# Reading an antibody's interface with a bacterial antitoxin

The target is a bacterial addiction module antitoxin: MGEQSLLSCDIVLTPSFKRCIKKLIRRFSSVKKDVKSAIEFLTENPKLGVLIPGSAGVRKLRVKNSDLKRGKSGGYRCIYFFEEEINRIFMLLIYAKSDREDVNLKEIQILLEECNKESENDFGGS

The binder starts as this antibody Fv: VH: QVQLVQSGAEVKKPGASVKVSCKAFGYLTILLLIHWVRQAPGQGLEWVGWISMRSGNTRYAQKFQGRVTMTRDTSISTAYMELSRLRSDDTAVYYCARGAFMSGDVLVSWGQGTMVTVSS VL: DIQMTQSPSSVSASVGDRVTIACQASQYISNNLNWYQQRPGKAPQLLIYKAGRLHSGVPSRFSGSGSGTDFTLTINSLQPEDFATYYCQQEQGSDLTFGGGTKLEIK

Predicted starting complex, target first:
């Protein structure tokens, strides 16, 4: 354990992100390793991904795909939400560049709502 | 990130109602849990309740049950708190504050406050 | 409801001093305690969450500790900008409650 608690972001792997990994691992055996490395960089540099215009902290990070041939510029794209106020990152999506070009803000909002529903159920049960 | 801007000061007579607004600016405002917290002059902080921007679900502190109503208008990203049958001891600054994502009881951003004065 | 008791109600200290503020819950709240700073004429601002985690941008001279019912906020090497009132708030219950506040005055 080389991690210092004062420098670390909290990382939350959302249900959607886990589903994406599960699908990708069938095609790319190194995806977990590549993602783990990317997350380690994010805990030290939470703003590493490019801010998606019009969002309040949703970012796109380019992640190396170790299973691609040398010289290929493809790879994965990870979409994450950085909640700066409490230094916390939600990993939302990952996809291979070859499968899709981009993601829209409505899709991102739906994924965040999925995470949020359990909190409201705790309060709204009356 | 998300900014909260509240409506201006209000002066009311006992028995009246007041409705304070809290406008959220940002892309993810539909996900916000908006709390209302008040502070009487020279006093501490008192939680009034919360409203979910997405669902409209609410929870009110027991002290305010029956006198407070919280609503929201998602088309303009605005939450409202209405307090009825006002008394002089309702004189306070009323703050809105937002909860953190998935940790909705950590109040990470606050509006500037709205002074409500109840006097004869 | 969960009652939160802060002590002292006020404290005077000099720049450079170490100040400790206490907060006690009427029942077990685990680490579900947050601290806020309120400067005169301003809205409160989050300082510490989950008992000991610093809000982004808060100086490292601030620290929080405790679990269960007894919690402390410590300011090491007090600075002039730390003049404020400090509130604890529990999030264990369905209703949030705040402590009564501690006013920190700089000599």
């Amino acid at each position: 354990m080389g991690e210092q608690s004062l420098l670390s972001c909290d990382i939350v792997l959302t249900p959607s992100f886990k589903r994406c990994i599960k699908k990708l691992i069938r095609r790319f055996s190194s995806v977990k390793k590549d993602v783990k490395s990317a997350i380690e960089f994010l805990t030290e540099n939470p703003k590493l991904g490019v801010l998606i215009p019009g969002s309040a902290g949703v970012r796109k990070l380019r992640v190396k795909n170790s299973d691609l041939k040398r010289g290929k510029s493809g790879g994965y794209r990870c979409i994450y939400f950085f909640e700066e106020e409490i230094n916390r990152i939600f990993m939302l999506l990952i996809y291979a560049k070859s499968d899709r070009e981009d993601v829209n803000l409505k899709e991102i909002q739906i994924l965040l709502e999925e995470c949020n529903k359990e909190s409201e159920n705790d309060f709204g049960g009356s | 990130q998300v900014q909260l801007v509240q409506s201006g000061a209000e002066v009311k007579k006992p028995g009246a109602s007041v409705k304070v607004s809290c406008k959220a600016f940002g892309y993810l405002t539909i996900l916000l849990l908006i709390h209302w917290v008040r502070q009487a002059p020279g006093q501490g902080l008192e939680w009034v309740g919360w409203i979910s921007m997405r669902s409209g679900n609410t929870r009110y502190a027991q002290k305010f049950q029956g006198r407070v109503t919280m609503t929201r208008d998602t088309s303009i990203s605005t939450a409202y708190m209405e307090l009825s049958r006002l008394r002089s001891d309702d004189t306070a600054v009323y703050y809105c504050a937002r909860g953190a994502f998935m940790s909705g009881d950590v109040l990470v951003s606050w509006g500037q406050g709205t002074m409500v004065t109840v006097s004869s | 409801d969960i009652q939160m008791t802060q002590s002292p109600s006020s404290v005077s200290a000099s720049v450079g001093d170490r100040v400790t503020i206490a907060c006690q819950a009427s029942q077990y709240i685990s680490n579900n305690l947050n601290w806020y700073q309120q400067r005169p004429g301003k809205a409160p601002q989050l300082l510490i969450y989950k008992a000991g985690r610093l809000h982004s941008g808060v100086p490292s001279r601030f620290s929080g500790s405790g679990s269960g019912t007894d919690f402390t906020l410590t300011i090491n090497s007090l600075q002039p900008e730390d003049f404020a009132t400090y509130y604890c708030q529990q999030e264990q219950g369905s209703d949030l409650t705040f402590g009564g506040g501690t006013k920190l005055e700089i000599k």

The site on the target includes a helix bearing L112, E113, C115, N116, K117, E120 and F123. Strands contribute the aromatic F81 and F90 and the charged D10, E83 and R88, while a loop presents E84, E85 and I86.

Numbering runs sequentially along each chain rather than following an antibody scheme. Each mutant is compared with the template, meaning the best design so far. Every structure here, and every gain, loss or tie, is computed rather than measured.

## CDR-H3 and its surroundings

What does a hydroxyl group do in the heavy-chain swap A100->S?

Prediction: The mutant ranks higher and becomes the template. Serine rests against target I86 just as alanine does, so the local contact does not explain the gain. Elsewhere, heavy-chain R54 and N57 gain hydrogen bonds to target N116 and E120 respectively, while bonds to target R88 and L105 disappear.

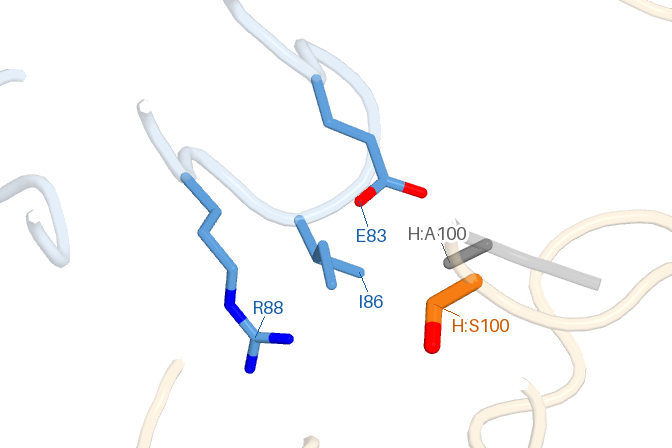
Heavy-chain A100->S near target E83, I86 and R88, with the old side chain gray, the new one orange and target residues blue. Here and below, any dashes link polar atoms that lie close in one sampled model; only those that persist from model to model count as bonds in the text.

What happens when heavy-chain N57->E/R98->P/S100->R joins light-chain Y49->L?

Prediction: This combination ranks far lower. It has no reliable pose, so only the old contacts offer clues. Proline cannot keep heavy-chain R98's salt bridges to target E83 and E85, and leucine cannot keep light-chain Y49's hydrogen bond to the target I86 backbone. Heavy-chain E57 might also repel target E120. No single swap can be blamed.

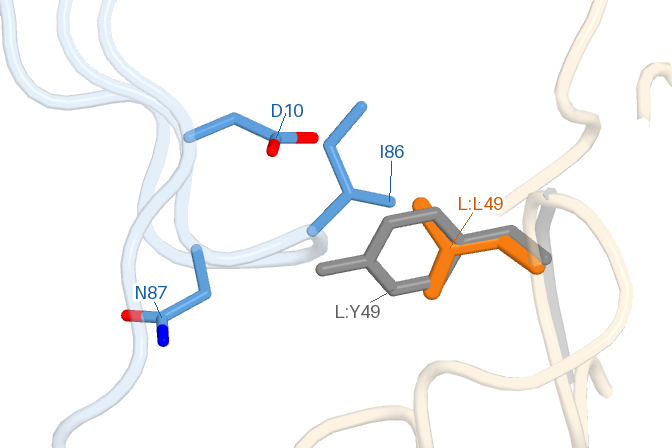
Light-chain Y49->L, laid onto the template's pose, with target D10, I86 and N87.

How about heavy-chain F101->G alone?

Prediction: The swap is predicted to impair binding severely. In the template, the ring lies against target F81, F90, L112 and C115. The mutant cannot be placed with confidence, but glycine presumably leaves that hydrophobic patch less covered and makes the loop more flexible.

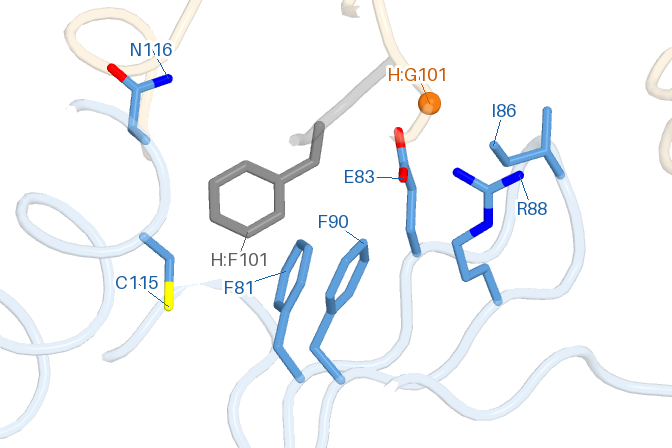
Heavy-chain F101->G, laid onto the template's pose, with target F81, E83, F90 and C115.

Where does heavy-chain S52->N/S55->T/F101->L/D105->G land?

Prediction: It ranks lower. Leucine keeps target F81 and the backbone hydrogen bond to E83, but trades F90, L112 and C115 for N116. Heavy-chain N52 still bonds to target E120, whereas T55 only grazes it and R54 loses its salt bridge there. Heavy-chain position 105 makes little contact either way. Both hydrophobic and polar losses may contribute.

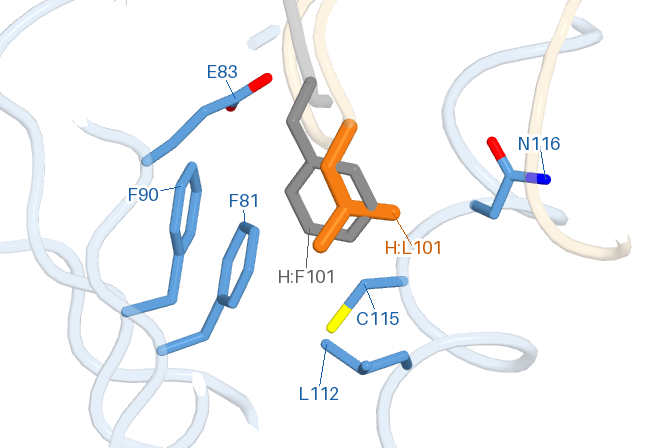
Heavy-chain F101->L among target F81, F90, L112, C115 and N116.

What if one long side chain replaces another, as in heavy-chain M102->R?

Prediction: Binding is predicted to be impaired. Methionine sits against target F90 and C115. Arginine keeps F90 but exchanges C115 for V12, and its backbone hydrogen bond moves from target S119 to K117. A charged tip probably suits this nonpolar patch less well than methionine's thioether.

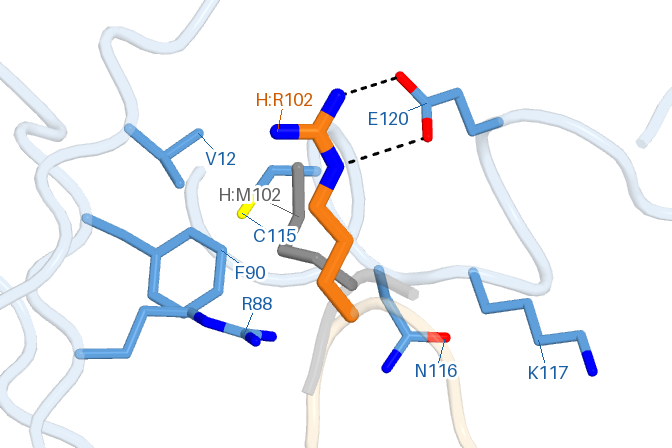
Heavy-chain M102->R with target V12, F90, C115 and K117.

And how does heavy-chain N57->D/F101->L/M102->R/D105->G fare?

Prediction: The mutant ranks lower. Heavy-chain R102 finds a salt bridge with target E118, L101 retains much of the hydrophobic patch, and G105 stays peripheral. However, heavy-chain D57 replaces a hydrogen bond to target E120 with a nearby like charge. That repulsion is a plausible cost, though it is not tested alone.

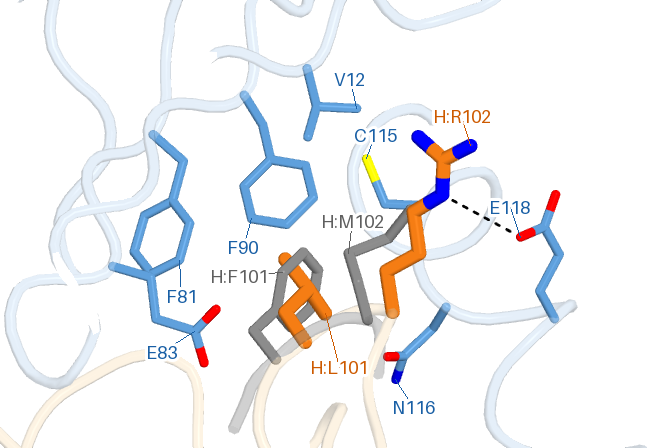
Heavy-chain F101->L/M102->R with target F81, F90, C115 and E118.

## The heavy-chain loops along the helix

Does one methyl group matter in heavy-chain S52->T?

Prediction: Threonine ranks lower. Serine hydrogen-bonds to target E120, whereas threonine engages E118 in a shifted pose, and heavy-chain L31 and R54 lose contacts with target N116. The branched side chain may fit poorly in the original arrangement.

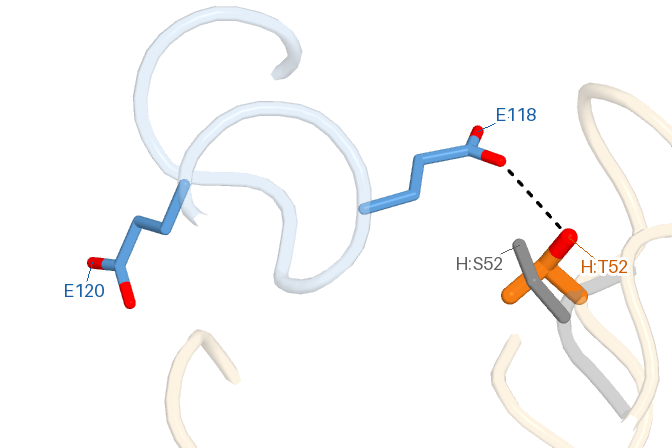
Heavy-chain S52->T beside target E118 and E120.

What does an aromatic ring do in heavy-chain R54->W?

Prediction: It is predicted to impair binding greatly. Arginine hydrogen-bonds to target N116, lies along K117 and forms a salt bridge with E120. No dependable pose emerges for tryptophan, which lacks the charge and probably the flexibility to do all these jobs.

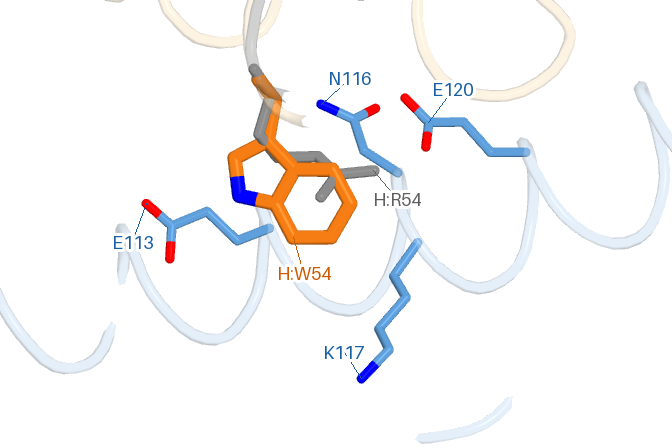
Heavy-chain R54->W with target E113, N116, K117 and E120.

How does heavy-chain L28->I/L31->S/R54->Y with light-chain S56->K compare?

Prediction: It ranks lower. The pose is uncertain, so the new contacts are unknown. In the template, heavy-chain L28 touches target F81 and L112, and heavy-chain L31 covers L112, E113 and N116, while light-chain S56 only skims the target loop. Reduced leucine packing and the loss of arginine's charge are both possible causes.

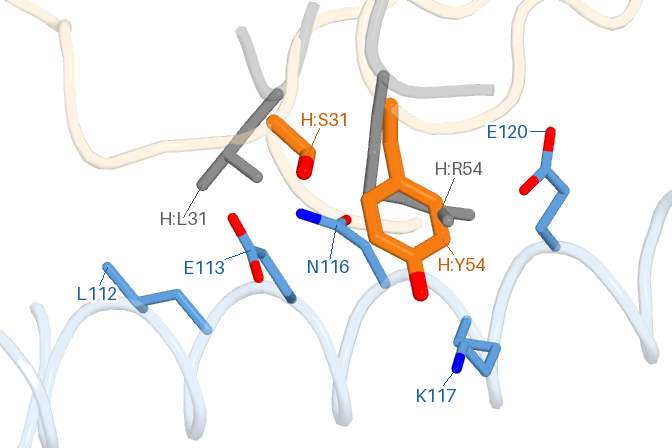
Heavy-chain L31->S/R54->Y with target L112, E113, N116 and E120.

What should we expect from heavy-chain S52->H/R54->K/F101->T/S103->V?

Prediction: These swaps are predicted to impair binding. The pose moves: histidine leaves target E120 for N116 and E118, and lysine pairs with E113 instead of E120. Threonine retains only F81 of the target's hydrophobic patch, while valine reaches I86. Heavy-chain S55 and N57 also release target E120, and the new contacts apparently do not compensate.

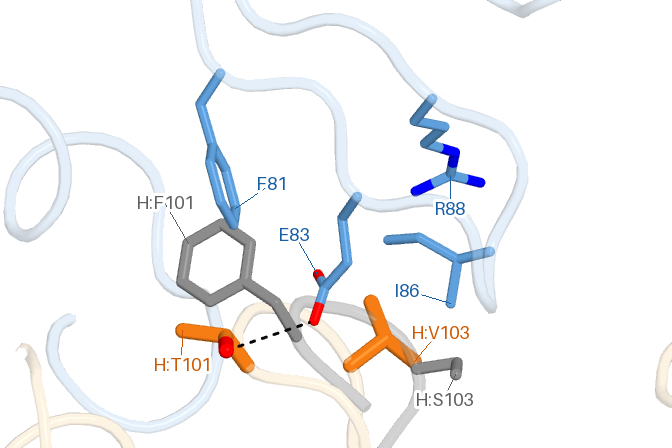
Heavy-chain F101->T/S103->V, with the template laid onto the new pose, near target F81, E83, I86 and R88.

What follows from a larger hydrophobic side chain, heavy-chain L33->F?

Prediction: This mutant ranks far higher and becomes the template. Leucine touches only target F123, while phenylalanine also spans N116 and E120. The broad, flat ring probably covers the helix face more completely. CDR-H3 adjusts too: heavy-chain M102 gains target L112 and heavy-chain S103 bonds to R88, while heavy-chain F101 gives up F90 and L112.

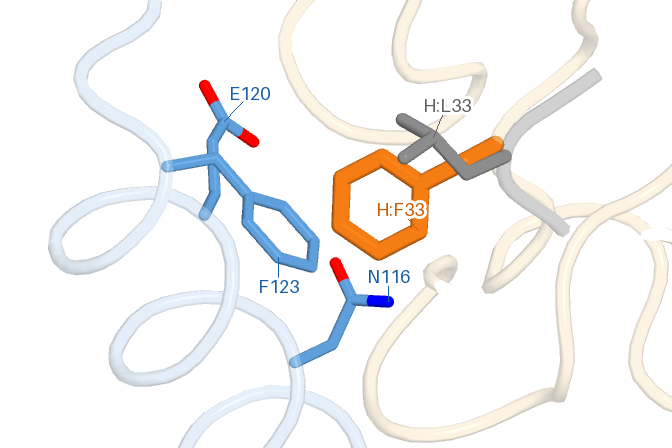
Heavy-chain L33->F against target N116, E120 and F123.

## Across the heavy-chain and light-chain surfaces

What comes of heavy-chain F101->Y/S103->Y/V108->H plus light-chain R53->N?

Prediction: The set ranks far lower. Both tyrosines preserve their predecessors' contacts, but histidine loses target I86, and asparagine gives up the salt bridge to target D10 and the hydrogen bond to the S8 backbone. The pose shifts, and heavy-chain L31 and F33 lose target N116. The damage may therefore be spread across the interface.

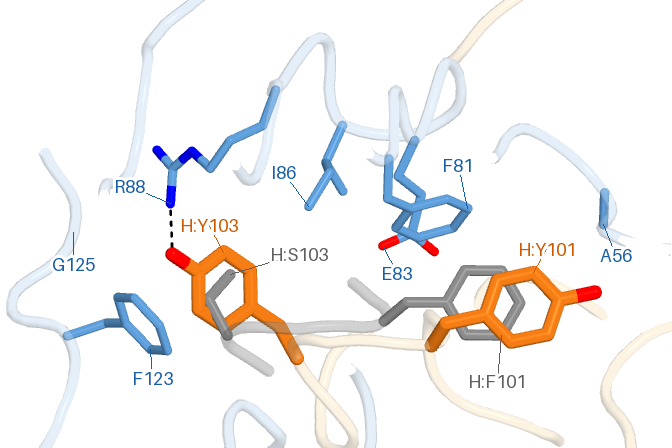
Heavy-chain F101->Y/S103->Y with target F81, E83, I86 and R88.

How does a neutral amide perform in heavy-chain R54->Q?

Prediction: Glutamine ranks lower. It keeps the contact with target E113 and the hydrogen bond to N116, but loses K117 and the E120 salt bridge. This suggests that arginine's reach and charge matter beyond its hydrogen bonding.

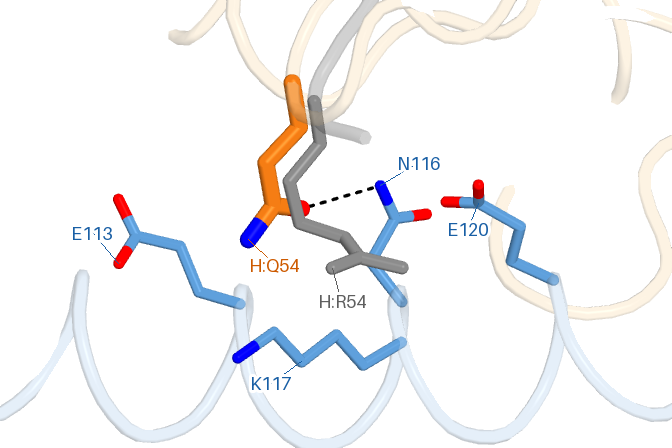
Heavy-chain R54->Q beside target E113, N116, K117 and E120.

What does heavy-chain M102->R do now that the template carries F33?

Prediction: It is again predicted to impair binding. Methionine here contacts target F81, F90, L112 and C115, and arginine keeps only F90 of these, along with the backbone bond to S119. Heavy-chain F101 takes over some of the vacated surface, apparently without repaying the loss.

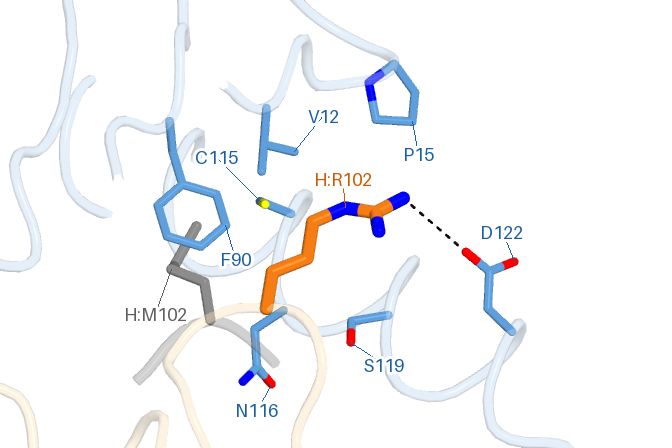
Heavy-chain M102->R with target F90, C115, N116 and S119.

Where does heavy-chain I30->D/S100->A with light-chain H55->R/E91->R stand?

Prediction: It ranks higher, and all four swaps enter the template. Light-chain R55 turns a packing contact with target E85 into a salt bridge, and light-chain R91 reaches target F123, where glutamate has no stable contact. Heavy-chain D30 hydrogen-bonds to target Q109, which isoleucine only brushes, although it sits near the like-charged E113. Heavy-chain position 100 returns to alanine and makes little contact either way.

Meanwhile, light-chain S56 gains bonds to the backbone of target E84 and E85, and light-chain K50 takes over the D10 salt bridge from R53. A better match to the acidic loop may explain the gain, but these swaps arrive together.

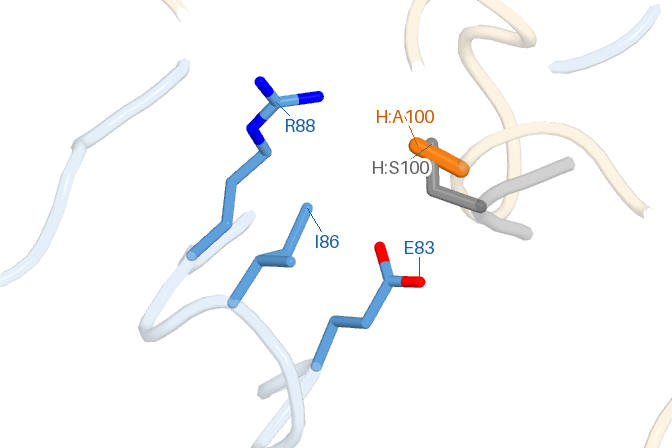
Heavy-chain S100->A near target E83, I86 and R88.

What happens with the shorter side chain of light-chain R91->A?

Prediction: The ranking is essentially unchanged, and the template keeps arginine. Alanine loses the contact with target F123, which suggests that this contact adds little. Whether removing the original glutamate helps remains unresolved.

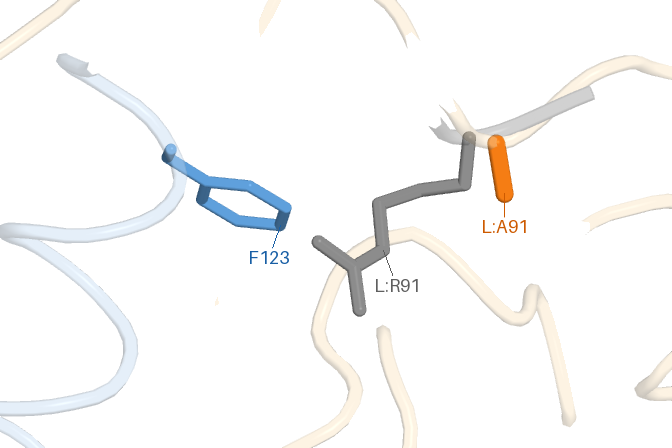
Light-chain R91->A beside target F123.

## The whole interface

The best design carries heavy-chain I30->D/L33->F and light-chain H55->R/E91->R. It ranks far higher than the start, and its interface is modelled with confidence.

Its sequence is: VH: QVQLVQSGAEVKKPGASVKVSCKAFGYLTDLLFIHWVRQAPGQGLEWVGWISMRSGNTRYAQKFQGRVTMTRDTSISTAYMELSRLRSDDTAVYYCARGAFMSGDVLVSWGQGTMVTVSS VL: DIQMTQSPSSVSASVGDRVTIACQASQYISNNLNWYQQRPGKAPQLLIYKAGRLRSGVPSRFSGSGSGTDFTLTINSLQPEDFATYYCQQRQGSDLTFGGGTKLEIK

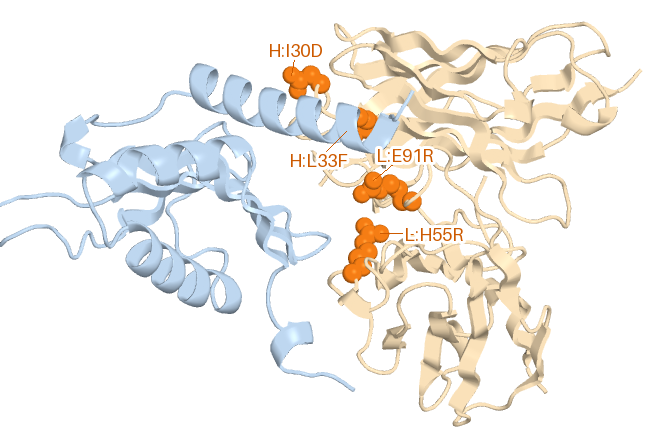
The final complex, with the target pale blue, the binder pale orange and side chains that differ from the start as orange spheres.

So what does this target want from a binder? Along its helix, the predictions favor phenylalanine at heavy-chain 33, covering target N116, E120 and F123. Around target E120 they favor arginine at heavy-chain 54 and a small serine at 52, with heavy-chain S55 and N57 supplying further neutral hydrogen bond donors.

Over the patch of target F81, F90, L112 and C115, they favor the large hydrophobic heavy-chain F101 and M102, flanked by L28 and L31. The best design also meets target E83 and E85 with heavy-chain R98, and E85 with light-chain R55, although support for these arginines comes only from combined swaps. Light-chain 91 tolerates either arginine or alanine.

In the heavy chain, the predictions argue against glycine at 101, arginine at 102, threonine at 52, and tryptophan or glutamine at 54. More tentatively, they discourage an acidic side chain at 57, next to target E120.